Nanobody substitutions against a DUF3775 domain-containing protein

The nanobody covered a patch of helices and loops on a DUF3775 domain-containing protein from Gammaproteobacteria. This surface mixed aromatic and aliphatic side chains with many acidic ones and a few basic ones. All structures and outcomes here were computed, and none was measured.

Target sequence: MLNVSGETVCRLVELAQAFQARDTVVMPEDAGNPIDDPAGAETLTEPAAGEEDSSVAEFRTVIEDLEPDQQTEVVALMWLGRGDFQEEEWEEALRLARDEWTPDTADFLLGHPLLSEYLVEGLAVFGVQCDL

Starting nanobody: ELQLVESGGGLVQAGGSLTVSCAASGFPVSNVIRGWSRQAPGKERELVAAIDDDGTLSYADTVKGRFTISRDNAKNTLYLQMNSLKPEDTAMYYCAKLVDTPRGLVGYWGQGTQVTVSG

Predicted structure:
């Protein structure tokens, strides 16, 4: 039984899909496009630095509004979906997440480029399906 | 419950080769067991080889070019091939399940297998 609502985690999945799509796509090959950009490419090399990406900012806000016990469930769900733990090891995964918890949980999660897929698979163990 | 059994250790002359293996039970090795660590007497445990989430192999600088990590999913076994062994490679070798956490990597490992390099 999850303390964090399935709806909240599904919202996190949606947000992760949004920022993962931008991070996964190689920047368009606009270098040397003379038609609409004769001068300005230097700002296009800005990586997803975490400033001003609205989906990243909202993801962080949703996580930080959760209690630590709920934040640890999200981390454990990611591990479950990635296969680090089996379904019957859920309590062990939670114990590890609690022991290793930090206030920077959102940044930890954001560092995983396949986060949305892991959360979907983890939620499926609990019978939760996201409308995505 | 995950159980890790390392084997294949022994005494070997400097310059020699040895393969250690790790059998996992209770879990597929492909999902869980990703690395080899070693601990020499009086020293801290050192991660020497790993397979990352995306399948990328990584090695400690001290073993790069000499050690090869591999995984045989059909046999549910992780291997470490060690070539050009040196006395400083003497250690207890452990296979490891590695989980990244907000505080860092956490490893789970078995009893280990002793590798002793003489000469």
């Amino acid at each position: 039984m999850l303390n964090v609502s399935g709806e909240t985690v599904c919202r996190l999945v949606e947000l992760a899909q949004a920022f993962q799509a931008r991070d996964t796509v190689v920047m368009p090959e606009d270098a040397g496009n003379p038609i609409d950009d004769p001068a300005g490419a230097e700002t296009l090399t800005e990586p997803a630095a975490g400033e001003e990406d609205s989906s990243v900012a909202e993801f962080r806000t949703v996580i930080e509004d959760l209690e630590p016990d709920q934040q640890t469930e999200v981390v454990a769900l990611m591990w479950l979906g990635r296969g680090d733990f089996q379904e019957e090891e859920w309590e062990e995964a939670l114990r590890l997440a609690r022991d290793e918890w930090t206030p920077d949980t959102a940044d930890f999660l954001l560092g995983h480029p396949l986060l949305s897929e892991y959360l979907v698979e983890g939620l499926a163990v609990f019978g939760v399906q996201c409308d995505l | 419950e995950l159980q890790l059994v390392e084997s294949g250790g022994g005494l070997v002359q400097a310059g020699g080769s040895l393969t250690v293996s790790c059998a996992a039970s209770g879990f597929p090795v492909s999902n869980v067991i990703r690395g080899w660590s070693r601990q020499a007497p009086g020293k801290e445990r050192e991660l020497v080889a790993a397979i990352d989430d995306d399948g990328t192999l990584s090695y400690a600088d001290t073993v790069k070019g000499r050690f090869t990590i591999s995984r045989d999913n059909a046999k549910n076994t992780l291997y470490l091939q060690m070539n050009s062994l040196k006395p400083e490679d003497t250690a207890m070798y452990y296979c490891a399940k590695l989980v990244d956490t907000p505080r860092g990597l956490v490893g789970y490992w078995g009893q280990g297998t002793q590798v002793t390099v003489s000469g």

Numbering is sequential along each chain and follows no antibody scheme. Substitutions were all in the binder, and each variant was built on and compared with the best design so far.

1. Asp53His replaced a CDR2 aspartate that lay against target Arg82 and formed a salt bridge with it. Predicted affinity was higher, and the substitution was carried forward. The histidine still rested on Arg82, while binder Arg34 no longer sat close to that like charge. Relief of this repulsion may have outweighed the lost salt bridge.

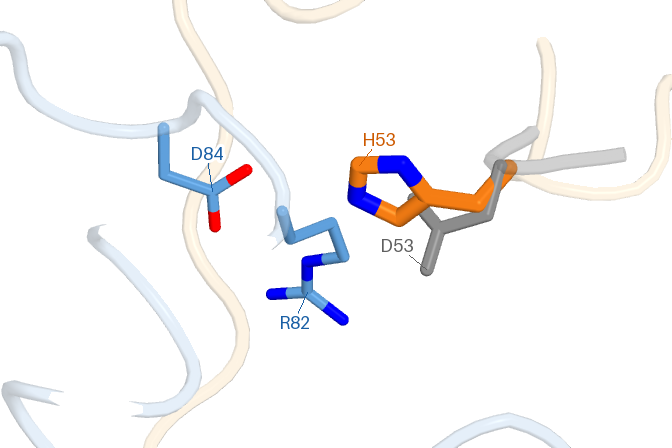
Asp53His beside target Arg82 and Asp84, with the old side chain in gray, the new one in orange and target residues in blue. Only one of the repeated predictions is pictured each time, with dashes for its possible hydrogen bonds; the text goes by what most predictions agree on, which may be fewer bonds.

2. Tyr108Leu changed a CDR3 tyrosine that grazed target Phe85, Glu92 and Leu96. The variant was expected to be a weaker binder. Leucine made no lasting contact, which suggested that the longer aromatic side chain was useful even with so light a touch.

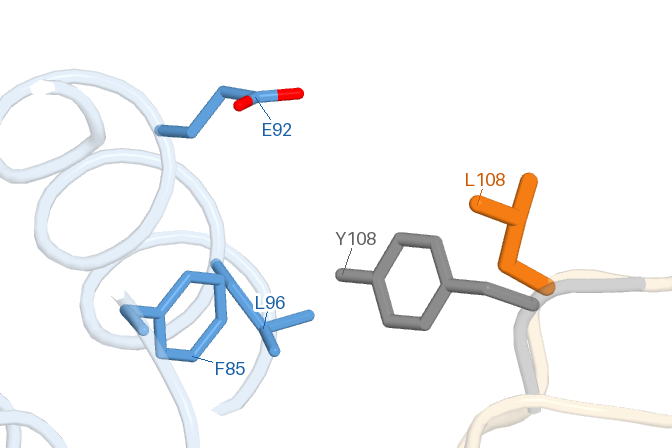
Tyr108Leu with target Phe85, Glu92 and Leu96.

3. Asn31Ser in CDR1 was paired with Thr101Lys in CDR3. The asparagine had no regular partner, whereas the threonine nestled against target Trp79, Leu96 and Glu100 and hydrogen-bonded to the glutamate. Predicted affinity was much lower. In a shifted pose, the serine touched target Gly83, and the lysine formed a salt bridge with Glu100 but left Trp79 and Leu96. Binder Arg103 and Val106 also lost contacts. Lysine probably fitted the threonine's partly hydrophobic site poorly, though neither substitution was tested alone.

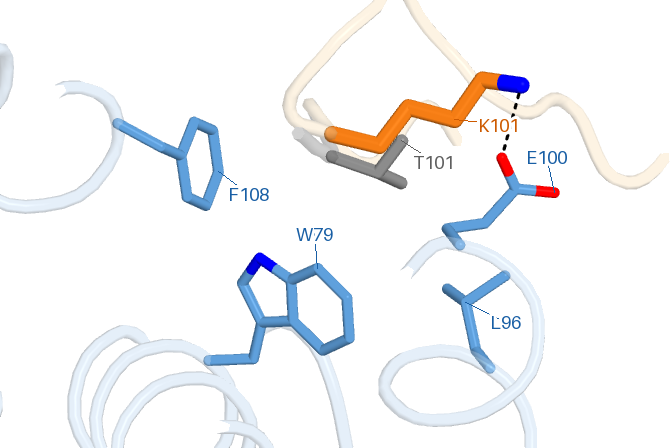
Thr101Lys with target Trp79, Leu96, Glu100 and Phe108.

4. His53Gln and Pro102Tyr altered the histidine on target Arg82 and a CDR3 proline lying against target Glu100, Thr102 and Phe108. The predicted effect was strongly negative. Glutamine only brushed Arg82. Tyrosine kept the proline's partners and added target Val75, Trp101 and Thr105, but binder Asp100 lost its salt bridge to Arg82 and its contact with Phe108. The bulky ring may have displaced the loop, and removing the histidine may have added to the cost.

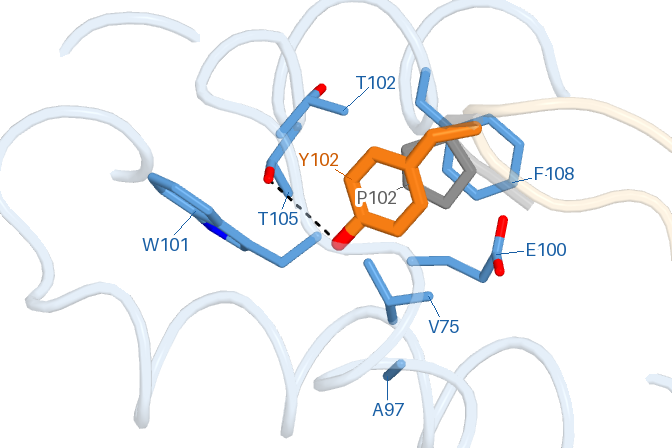
Pro102Tyr among target Val75, Glu100, Trp101, Thr102, Thr105 and Phe108.

5. Pro102Ile and Val106Gly changed the same proline and a CDR3 valine that leaned on target Leu96 and Glu100. A much weaker binder was expected. Isoleucine met target Thr102, Thr105 and Phe108, while glycine scarcely reached Leu96. Binder His53 and Asp100 lost their packing against target Arg82 and Phe108, respectively. Removing a proline and adding a glycine could both have loosened the loop.

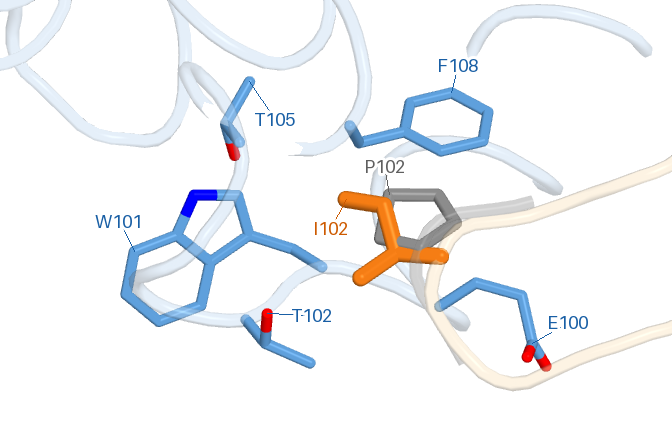
Pro102Ile with target Glu100, Trp101, Thr102, Thr105 and Phe108.

6. Lys97Met replaced a CDR3 lysine that hydrogen-bonded to the backbone of target Asp84 and lay along target Phe85. Predicted affinity was far lower. Methionine held neither contact, and a new salt bridge between binder Arg103 and target Glu100 did not compensate. The lysine's charged amine probably anchored the binder to this acidic loop, which a nonpolar side chain of similar length could not do.

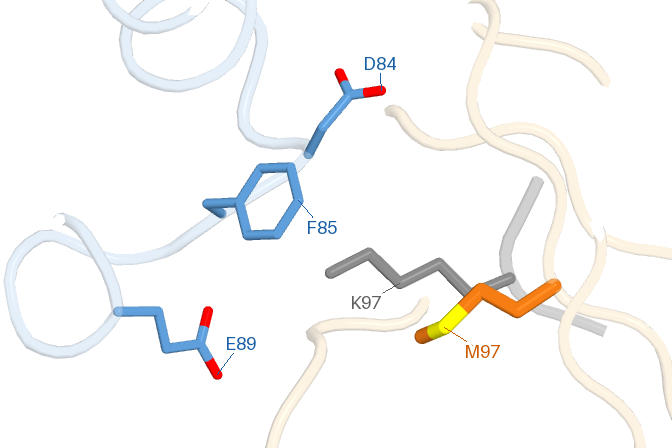
Lys97Met near target Asp84, Phe85 and Glu89.

7. Asp54Ala and Leu57Thr changed two CDR2 residues with no stable hold on the target. The predicted effect was negative. The pose moved, but neither new residue engaged the target, so direct contacts did not explain the loss.

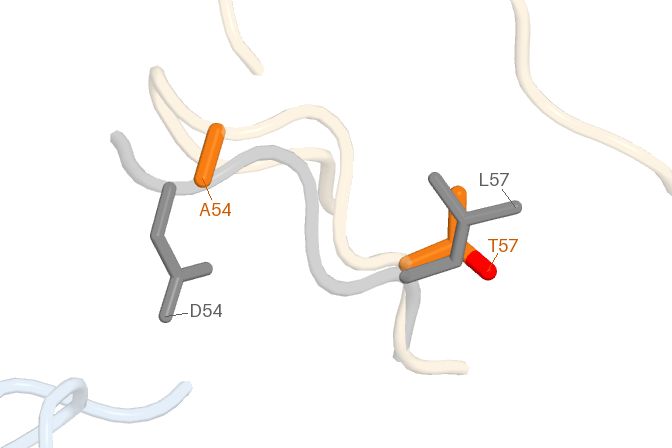
Asp54Ala and Leu57Thr, with the old binder laid onto the new pose and no target residue near enough to draw.

8. Pro28Ala in CDR1 was combined with Leu57Thr, again at positions without persistent target contact. Predicted affinity was lower. The replacements also found no partners, leaving the cause unclear. Leu57Thr was shared with the previous variant, but its own effect was never isolated.

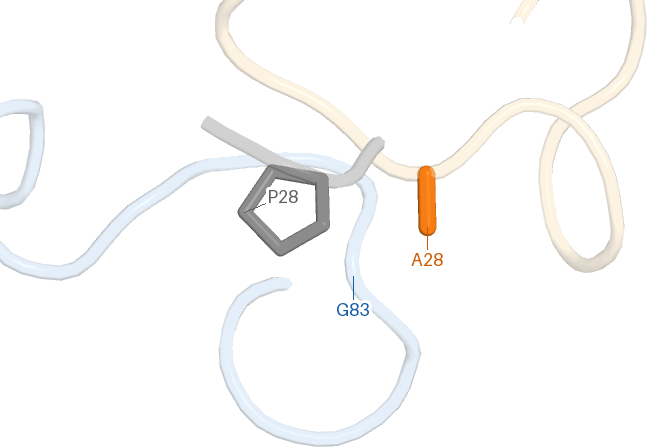
Pro28Ala and target Gly83, with the old binder laid onto the new pose.

9. Lys97Phe and Arg103Gln removed the lysine on target Asp84 and Phe85, along with a CDR3 arginine that touched target Glu100 and Thr102 and hydrogen-bonded to the Trp101 backbone. This variant was expected to be a far weaker binder. Glutamine kept the arginine's contacts and added hydrogen bonds to the target backbone at Asp99 and Glu100. Phenylalanine found no stable partner, and binder Phe27 came away from target Gln86. Given the result for Lys97Met, loss of the lysine was the likelier cause.

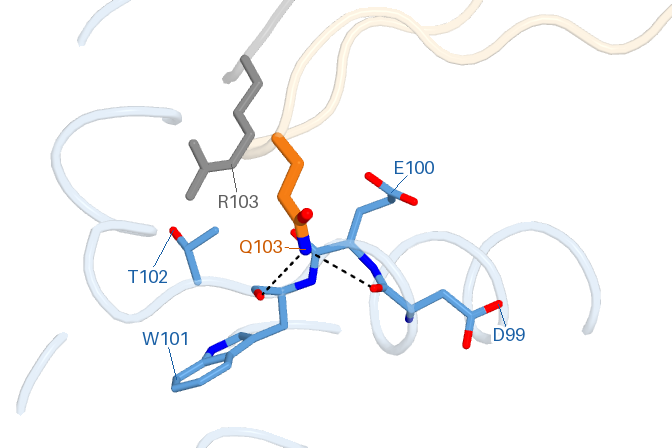
Arg103Gln beside target Asp99, Glu100, Trp101 and Thr102, with the old binder superposed on the new pose.

10. Lys97Met was joined by Asp100Thr in CDR3. The lysine had held target Asp84 and Phe85. The aspartate, though near the like charge of Asp84, had formed a salt bridge with target Arg82, touched Phe108, and hydrogen-bonded to His112 and, through its own backbone, Trp79. The predicted effect was large and negative. Threonine retained only the backbone bond, and methionine only the Phe85 contact. The pose shifted, bringing binder Leu47 and Ser58 onto target Ile35. Losing polar anchors at both positions plausibly unseated the loop, although Lys97Met had been very costly by itself.

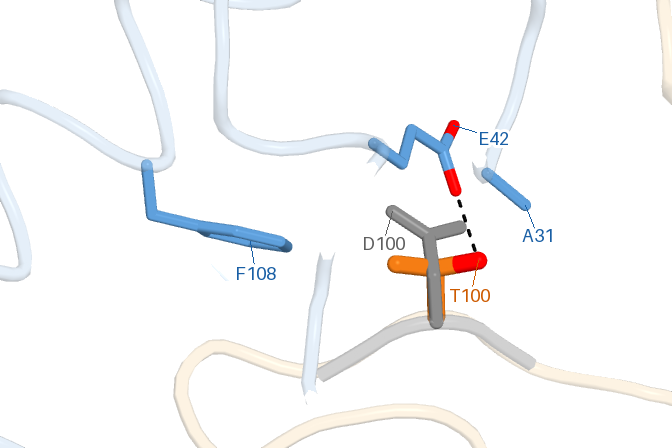
Asp100Thr and target Ala31, Glu42 and Phe108, with the old binder laid onto the new pose.

11. Val29Phe enlarged a CDR1 residue that skimmed target Gly83. Predicted affinity was essentially unchanged, and the substitution was not kept. The ring made no consistent target contact, so the extra bulk apparently neither helped nor interfered.

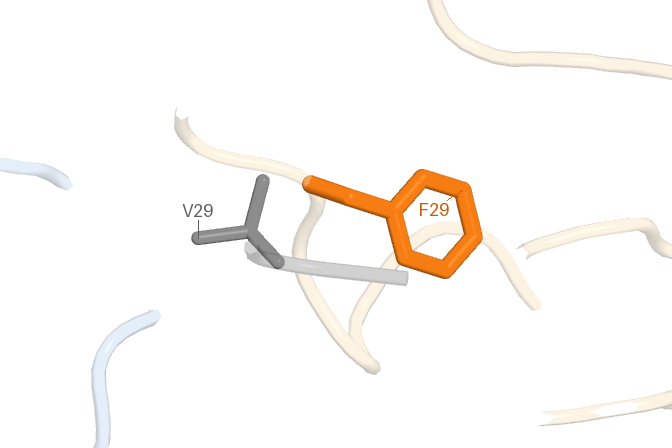
Val29Phe, with the old binder superposed on the new pose and no target residue within drawing range.

12. Tyr108Asp replaced the tyrosine that lightly touched target Phe85, Glu92 and Leu96. A weaker binder was expected. Like leucine, aspartate failed to engage the target. An acid may be unwelcome near Glu92, but loss of the tyrosine's reach would account for both results.

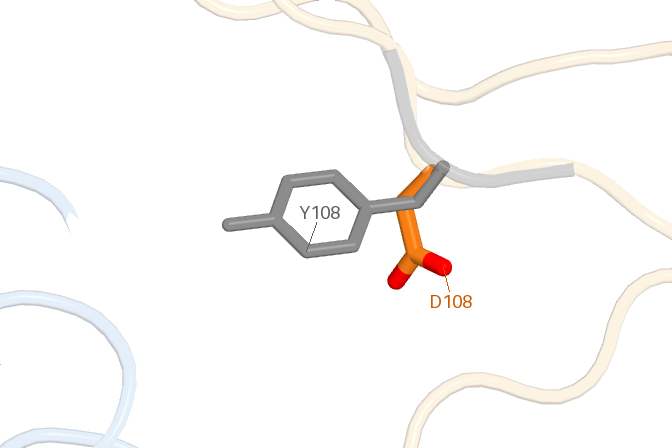
Tyr108Asp, with the old binder laid onto the new pose and no target residue close enough to show.

13. Thr101Pro and Pro102Lys changed neighbors that together covered target Trp79, Leu96, Glu100, Thr102 and Phe108. Predicted affinity was much lower. The complex could not be modelled reliably, so no new contacts could be assigned. Moving the proline by one position may have distorted the loop, and the threonine's hydroxyl was also gone.

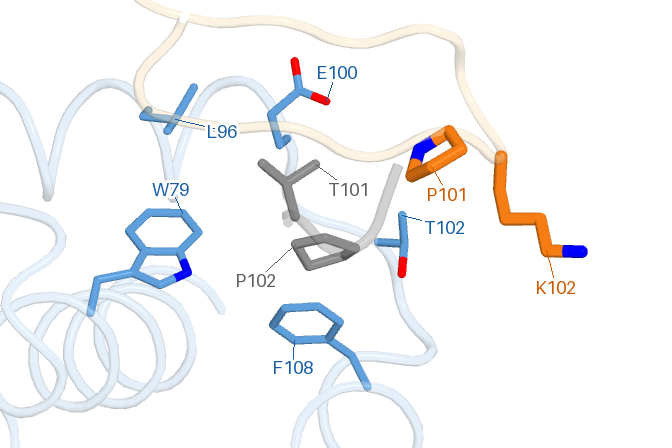
Thr101Pro and Pro102Lys laid onto the earlier design's pose, with target Trp79, Leu96, Glu100, Thr102 and Phe108.

14. Val99Leu and Thr101His enlarged two CDR3 residues. The valine had sat against target Trp79, Phe85 and Leu96, and the threonine against Trp79, Leu96 and Glu100. The predicted effect was strongly negative. Leucine added a contact with target Asp84, and histidine hydrogen-bonded to the Leu96 backbone instead of to Glu100. Binder Val106 lost its hold on both Leu96 and Glu100. Together, the larger side chains may have crowded a site suited to compact ones.

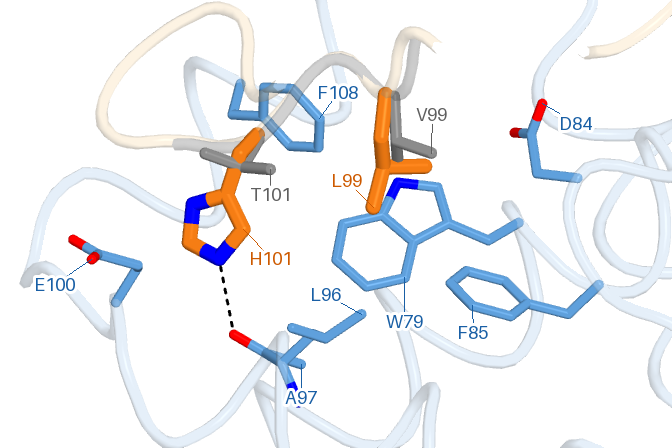
Val99Leu and Thr101His among target Trp79, Asp84, Phe85, Leu96 and Glu100.

15. Val29Ser and Arg34Met changed two CDR1 residues. The valine skimmed target Gly83. The arginine had formed a salt bridge with target Asp84 in the starting design, but had no lasting contact in the best design so far. Predicted affinity was higher, and both substitutions were kept. Neither new residue held the target directly. Binder Tyr108 now settled against target Phe85 and hydrogen-bonded to Glu92, while binder Lys97 left Phe85. The benefit was probably indirect, perhaps from removing a positive charge near target Arg82, and could not be assigned to either substitution.

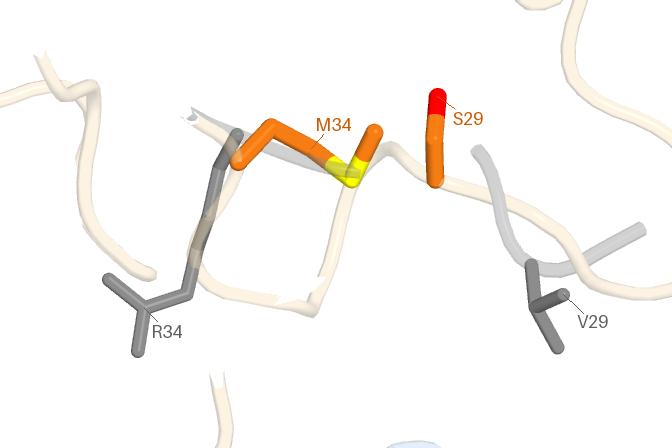
Val29Ser and Arg34Met, with the old binder laid onto the new pose and no target residue near enough to draw.

The best design overall carried Val29Ser, Arg34Met and Asp53His, and its predicted affinity was much higher than that of the starting nanobody. In its confidently modelled interface, binder His53 both touched and hydrogen-bonded to target Arg82, and binder Val32 rested on target Asp84.

Final nanobody: ELQLVESGGGLVQAGGSLTVSCAASGFPSSNVIMGWSRQAPGKERELVAAIDHDGTLSYADTVKGRFTISRDNAKNTLYLQMNSLKPEDTAMYYCAKLVDTPRGLVGYWGQGTQVTVSG

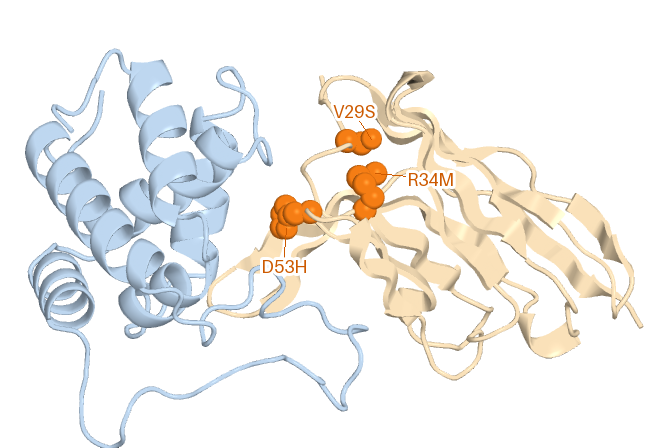
The final complex, with the target in pale blue, the binder in pale orange and side chains that differ from the start as orange spheres.

For this target, the predictions favored an interface carried by CDR3. The clearest preference was for binder Lys97, whose amine could bond to the target Asp84 backbone. Compact side chains at binder Val99, Thr101 and Val106 fitted around target Trp79, Leu96 and Glu100, with a rigid Pro102 against target Phe108 and an acidic Asp100 facing target Arg82 and His112. The evidence for those five came only from paired substitutions. Around this core, the predictions preferred histidine to aspartate at binder position 53, tyrosine at 108, and serine at 29 together with methionine at 34. They argued against nonpolar replacements for Lys97, shorter side chains at Tyr108, and added bulk or flexibility in the middle of CDR3, where new contacts repeatedly came at the expense of existing ones.